# Nanobody changes against the ribonuclease P protein component

The starting design is a 124-residue nanobody, modelled with its CDR2 and CDR3 loops against the ribonuclease P protein component from Dermabacteraceae. All structures and effects here are predictions, unconfirmed by experiment.

Target sequence: MRAASRLRHNDDFRLTTRQGVSAARSHVVVHLAILSSPEVKRIQEEPRVGFVVSKKVGNSVVRSRTKRRLREIMRARLDRLPAYATVVVRTRAGINDIGHDTLVSEVDSALTSALGKLAKRNATHEGTRG

Starting nanobody: EVQLVESGGGLVQPGGSLRLSCAASGRISSTYSAGWYRQAPGKGRELVAGIYSLVGSTGYADSVKGRFTISRDNAKNTLYLQMNSLRPEDTAVYYCAFARYPGGSLRERNVAYWGQGTLVTVSS

The predicted pose of the binder on its target:
């Protein structure tokens, strides 16, 4: 995943989790938000994705591998995300015990659900922004 | 299949104004981002203005900020670019563009529909 597509600021992680929509599955939680201020500083920004790998997943080697698996899955899905979107993918217990196809299915299902929730939220606010 | 037809280009003196229109022949949901690219002779295409529907905001390249205004009439299925205080460096073919995914970015790889282009020439 390109460095420009990585979520790096602690505030952005916190705001995405706190203010975004979310969808949970057995082994992952996907948070999705649009964090751009009314003053958009660039004509467009790529979606940015961050990962939170729980210490319950394992030691540092296991957590790094888990983060790499999730990063690869999300790399293939960047183009589906809204402009200026931030995404946080969090692990849940047992994620090391499932196969790649199951993990992909959970991430896809959670992401689709989160996108639907975001679209519904923005539809109720459309009249106040142009 | 959606067709996009730009109009409103032409020859104008520096300091002048033009309004570009982009009419879509088919249904394009208001949830899809839309924007204007331009390509000057011998240059690559650049995005100059965008409306990011799911985001609910507009964006402008630094070179046109304060001079260009993008707008959209969803009832008429039409995208506009008001260009004021035109300069010779604004001379280019202007293309409208619509994103592949709802709320999506307007990077070239994410554009599903392109117009044919309308030429804007700014010259003394």
């Amino acid at each position: 995943m390109r460095a420009a597509s990585r979520l790096r600021h602690n505030d952005d992680f916190r705001l995405t989790t706190r203010q975004g929509v979310s969808a949970a599955r057995s082994h992952v939680v996907v948070h999705l938000a649009i964090l751009s201020s009314p003053e958009v500083k660039r004509i467009q920004e790529e979606p940015r994705v961050g990962f939170v790998v729980s210490k319950k997943v394992g030691n540092s080697v296991v957590r790094s591998r888990t983060k790499r698996r999730l990063r690869e899955i999300m790399r293939a899905r960047l183009d589906r995300l809204p402009a200026y979107a931030t995404v946080v993918v969090r692990t849940r217990a047992g994620i090391n015990d499932i196969g790649h196809d199951t993990l992909v299915s959970e991430v896809d299902s959670a992401l689709t659900s989160a996108l639907g929730k975001l679209a519904k939220r923005n539809a109720t606010h459309e009249g106040t922004r142009g | 299949e959606v067709q996009l037809v730009e109009s409103g280009g032409g020859l104008v003196q520096p300091g002048g104004s033009l309004r570009l229109s982009c009419a879509a022949s088919g249904r394009i949901s208001s949830t899809y981002s839309a924007g204007w690219y331009r390509q000057a002779p011998g240059k690559g295409r650049e995005l100059v203005a965008g409306i990011y529907s799911l985001v609910g905001s507009t964006g402008y390249a630094d070179s046109v900020k304060g001079r260009f205004t993008i707008s959209r009439d969803n009832a008429k299925n039409t995208l506009y670019l008001q260009m004021n205080s035109l300069r010779p460096e604004d001379t280019a073919v202007y293309y409208c563009a619509f994103a592949r995914y709802p709320g999506g970015s307007l990077r070239e790889r994410n554009v599903a529909y392109w117009g044919q282009g309308t030429l804007v020439t700014v010259s003394s």

Numbering is sequential along each chain, without an antibody scheme. In CDR2, Y52, L54 and V55 cover a largely hydrophobic target patch that includes I34, P82, A83, Y84 and A119. In CDR3, G103 makes a backbone hydrogen bond with target A83, while R107 and R109 face target acids. Framework L47 rests against target I43 and Q44.

Each step changes the nanobody and is compared with the parent, the best design so far.

## 1. Positions 55, 59, 103 and 107

Changing V to I at position 55, G to R at 59, G to A at 103 and R to K at 107 gives a large predicted loss. In the parent, V55 lies against target I34 and Y84, and G103 bonds to the target's A83 backbone. Added bulk may crowd either spot, but the variant has no reliable placement to check. The parent stays.

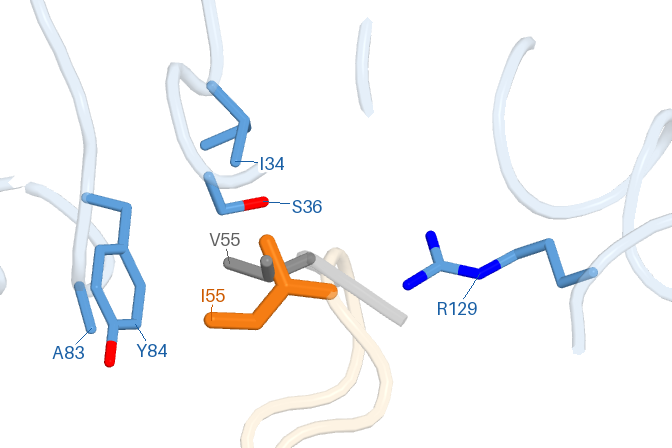
V to I at position 55 near target I34 and Y84, with the old side chain gray, the new one orange and target residues blue. Throughout, dashed lines are the polar contacts of just the one model drawn; a bond that most other predictions lack is treated as absent in the text.

## 2. Positions 30, 103, 104 and 106

With S to L at position 30, G to L at 103, G to E at 104 and L to E at 106, computed binding drops sharply. The parent's glycines run beside target L81 to A83, where side chains may not fit. The new glutamates could also repel nearby target acids. The docking is uncertain, and the changes are dropped.

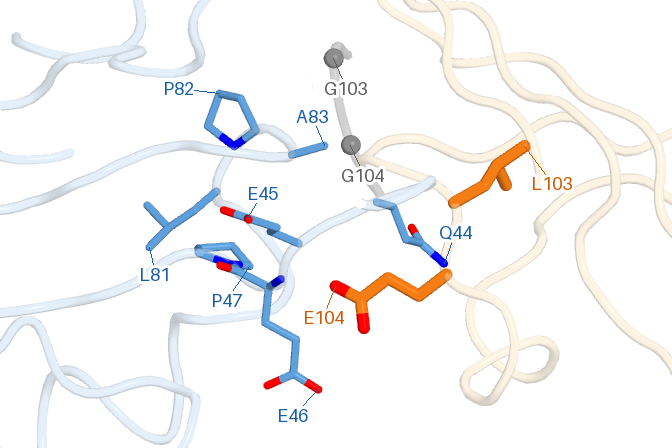
G to L at 103 and G to E at 104, laid onto the parent's pose beside target L81, P82 and A83.

## 3. Positions 107 and 109

R to Q at position 107 and R to A at 109 bring a predicted loss. R107 formed salt bridges with target E46 and D79, and R109 with D79. Now Q107 makes a backbone hydrogen bond to target Q44, and A109 has no stable contact. Losing both charges probably outweighs relief from repulsion by target R2. Neither change is kept.

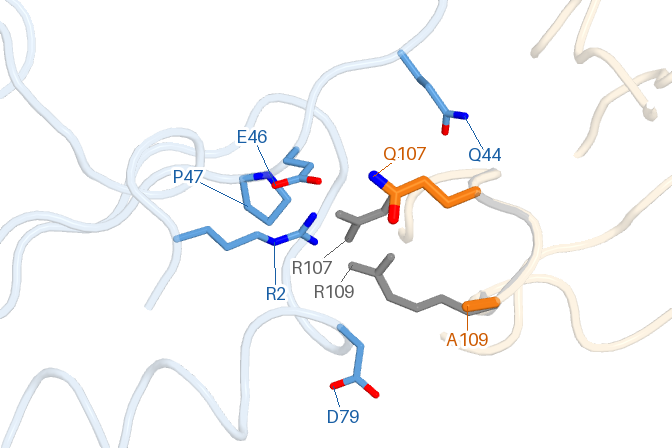
R to Q at 107 and R to A at 109 near target Q44, E46 and D79.

## 4. Positions 56, 57, 104 and 105

Computed binding falls steeply after G to L at position 56, S to T at 57, G to R at 104 and S to D at 105. All four original residues only graze the target. Replacing glycines may restrict the loops, though no dependable pose emerges to show it. The parent stands.

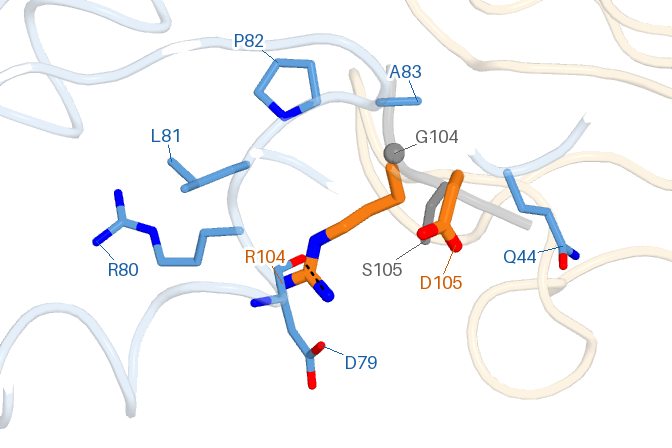
G to R at 104 and S to D at 105 near target L81, P82 and A83.

## 5. Positions 54, 101, 106 and 107

L to A at position 54, Y to M at 101, L to V at 106 and R to K at 107 produce a large predicted loss. L54 covered target P82 and A119, and Y101 leaned on target D79 and R80. Less packing surface is a plausible cause, but the variant cannot be placed reliably and is set aside.

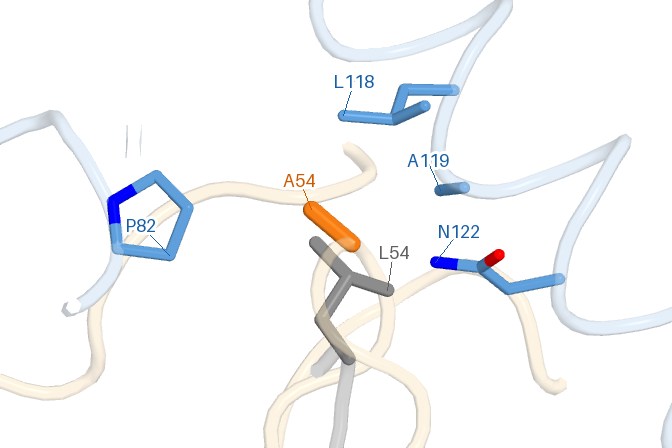
L to A at 54 near target P82, L118, A119 and N122.

## 6. Positions 55, 106 and 110

After V to L at position 55, L to T at 106 and N to R at 110, computed binding goes far down. N110 sat against target D79, so arginine might seem a natural partner, but its length could be awkward there. Leucine may also crowd target I34 and Y84. No clear pose separates these possibilities, and the parent remains.

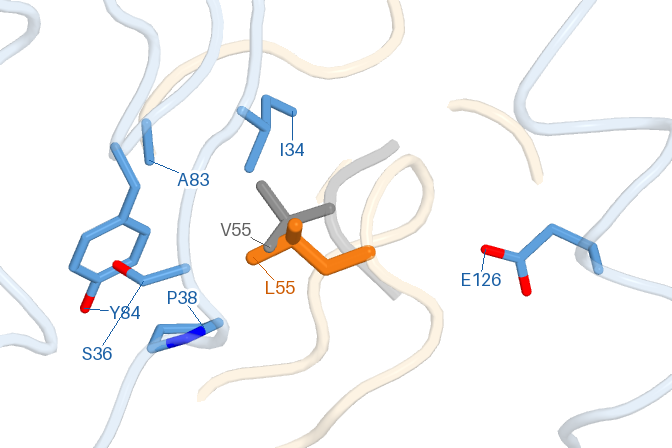
V to L at 55 near target I34, S36 and Y84.

## 7. Positions 104 and 106

G to D at position 104 with L to V at 106 is a large predicted loss. The original residues only skim the target, so their contacts explain little, and the variant's placement is unresolved. Loop shape may depend on them. Both changes are discarded.

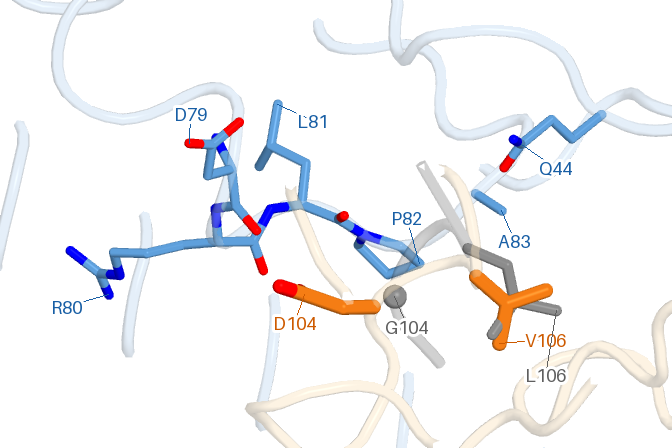
G to D at 104 and L to V at 106, laid onto the parent's pose near target Q44 and L81 to A83.

## 8. Positions 106 and 107

L to S at position 106 and R to F at 107 send computed binding sharply down. Phenylalanine cannot form R107's salt bridges with target E46 and D79, while serine removes a hydrophobic side chain that may support the loop. Without a trustworthy pose, neither can be singled out. The parent is retained.

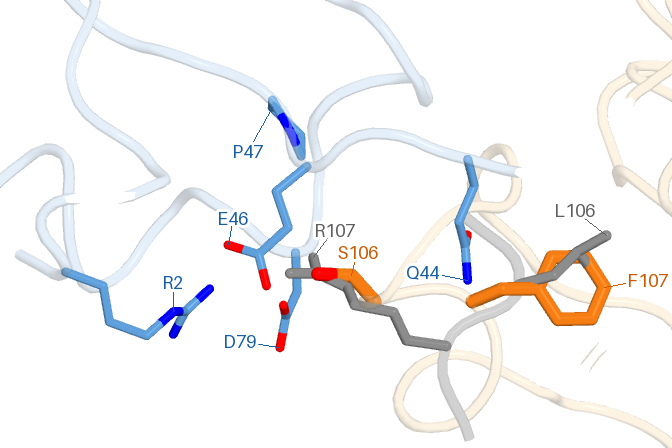
L to S at 106 and R to F at 107, laid onto the parent's pose near target Q44, E46 and D79.

## 9. Positions 54 and 107

L to Y at position 54 and R to S at 107 bring a predicted gain. Y54 gives up leucine's backbone hydrogen bond to target N122 but spreads across I34, P82, L118, A119 and N122, a surface that seems to suit a broad ring. S107 trades salt bridges for hydrogen bonds to target Q44 and E46, and S105 now bonds to E46 too. Either change may contribute, and this becomes the parent.

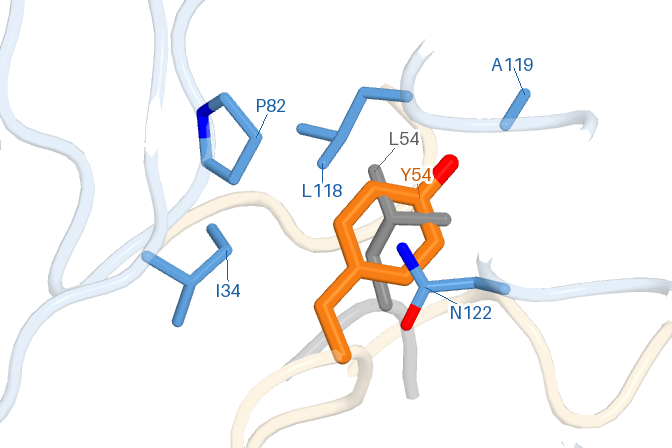
L to Y at 54 among target I34, P82, L118, A119 and N122.

## 10. Positions 54, 105, 107 and 110

A large predicted loss follows Y to G at position 54, S to G at 105, S to G at 107 and N to G at 110. These remove the ring on the hydrophobic patch, the hydroxyls bonding to target Q44 and E46, and the side chain against target D79. The loops probably loosen too. No convincing complex forms, so the step 9 design stays.

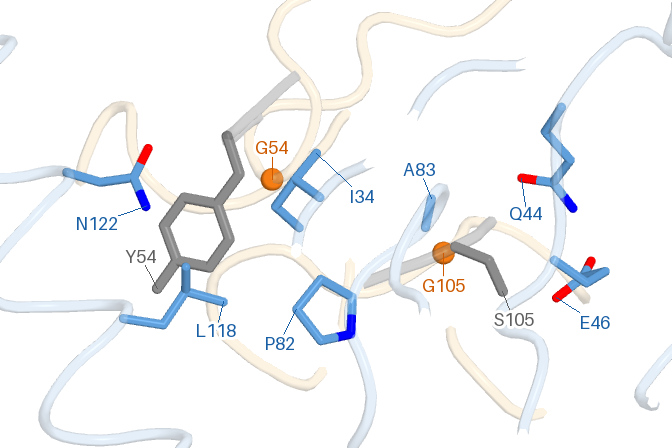
Y to G at 54 and S to G at 105, laid onto the parent's pose near target I34, E46, P82 and L118.

## 11. Positions 52, 55 and 105

Computed binding goes up with Y to W at position 52, V to G at 55 and S to M at 105. M105 exchanges a hydrogen bond to target E46 for packing along Q44 to P47 and A83, suggesting room for a long, flexible side chain. W52 lies against target I43 instead of bonding to its backbone. G55 gives up valine's packing, S57 moves against target Y84, and S107 loses its hydrogen bonds. All three changes carry forward, with their separate effects unknown.

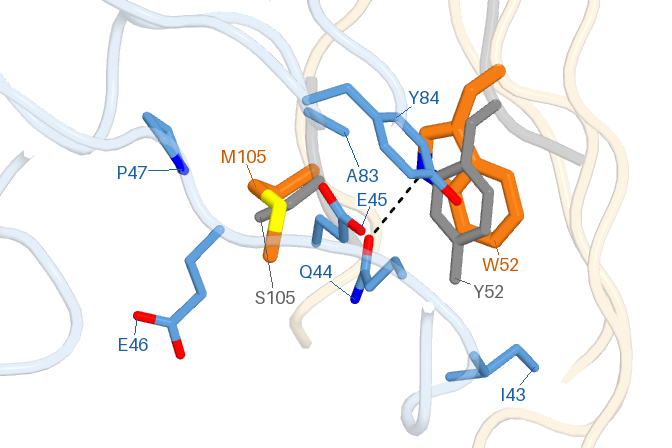
Y to W at 52 and S to M at 105 near target I43 to P47, A83 and Y84.

## 12. Positions 101, 104 and 105

Y to W at position 101, G to Y at 104 and M to W at 105 cause a large predicted loss. Three bulkier residues may overfill the space along target D79 to A83, where the parent fits glycine and a pliable methionine. The docking is too uncertain to confirm this, and the parent holds.

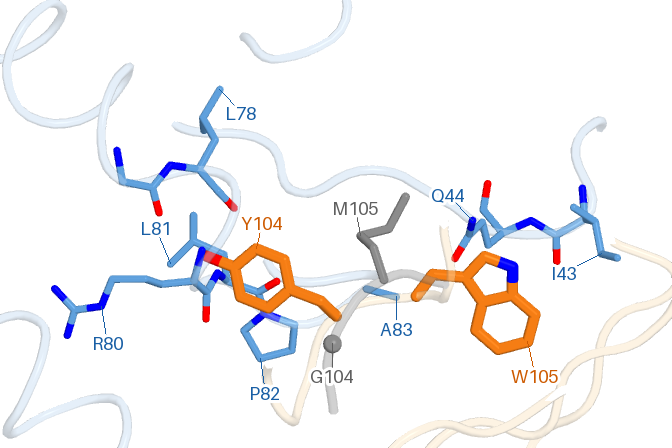
G to Y at 104 and M to W at 105, laid onto the parent's pose near target Q44 and L81 to A83.

## 13. Positions 104 and 110

With G to S at position 104 and N to R at 110, computed binding goes down sharply. The parent's N110 hydrogen-bonds to the backbone of target D79, which may require a short side chain. Position 104 may not tolerate even serine. No reliable pose distinguishes the two ideas, and neither change is kept.

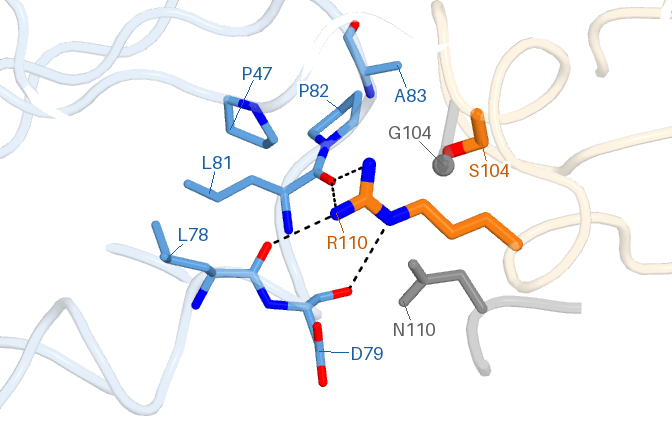
G to S at 104 and N to R at 110 near target D79, L81, P82 and A83.

## 14. Positions 29, 52, 55 and 107

S to D at position 29, W to Y at 52, G to P at 55 and S to F at 107 yield a predicted gain. Y52 regains its hydrogen bond to the target's I43 backbone, and F107 lies along target Q44 to E46, which serine scarcely reached. P55 makes little contact but may shape CDR2, since S57 now bonds to target S36 and the S37 backbone. D29 has no steady contact. This becomes the parent, and it suggests that step 8's loss reflected S106 or the surrounding sequence more than phenylalanine itself.

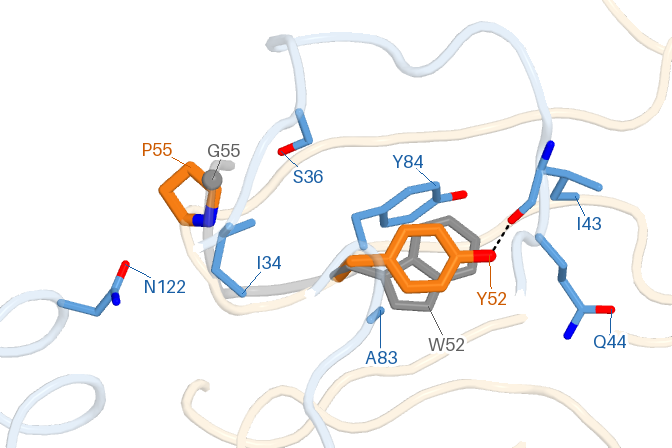
W to Y at 52 and G to P at 55 near target I34, S36, I43 and Y84.

## 15. Positions 55, 57, 59 and 109

P to I at position 55, S to G at 57, G to K at 59 and R to K at 109 give a predicted loss. I55 reaches target Y84 and K59 pairs with target E45, but G57 loses the bonds to target S36 and S37, and K109 loses the salt bridges to target E46 and D79. The nanobody shifts, taking L47 and Y52 off target I43. The new contacts apparently do not compensate, so the parent stays.

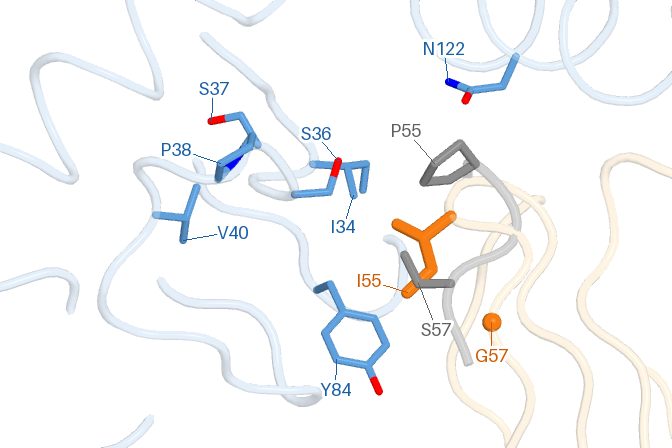
P to I at 55 and S to G at 57 near target S36, S37 and Y84.

## The resulting design

The step 14 design is best overall, with a confidently modelled interface and a large predicted gain over the start. It retains D29, Y54, P55, M105 and F107 as changes.

Final nanobody: EVQLVESGGGLVQPGGSLRLSCAASGRIDSTYSAGWYRQAPGKGRELVAGIYSYPGSTGYADSVKGRFTISRDNAKNTLYLQMNSLRPEDTAVYYCAFARYPGGMLFERNVAYWGQGTLVTVSS

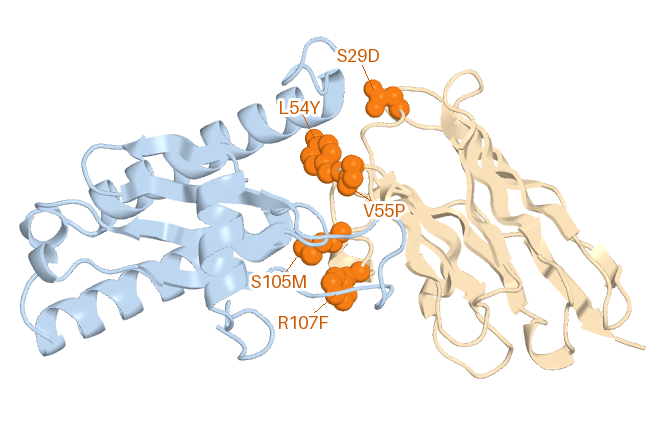
The final complex, with the target pale blue, the nanobody pale orange and side chains differing from the start as orange spheres.

## What the predictions favor

No position was changed alone, so these preferences are inferences. In CDR2, the predictions favor tyrosine at 54 across target I34, P82, L118 and A119, and an aromatic at 52 against target A83 and Y84. Position 55 appears to suit glycine or proline better than isoleucine or leucine. S57 and the backbone of T58 supply hydrogen bonds to the target loop from S36 to V40.

In CDR3, they favor methionine at 105 against target P47 and A83, and phenylalanine at 107 along target Q44 to E46. Arginine at 109 pairs with target E46 and D79, and asparagine at 110 bonds to D79. A positive charge at 107 appears dispensable.

The predictions argue against shrinking position 54, crowding CDR3 with large rings, or replacing G103, G104, L106 or N110. Every variant altering one of those four shows a large predicted loss, even though G104 and L106 scarcely contact the target at the start.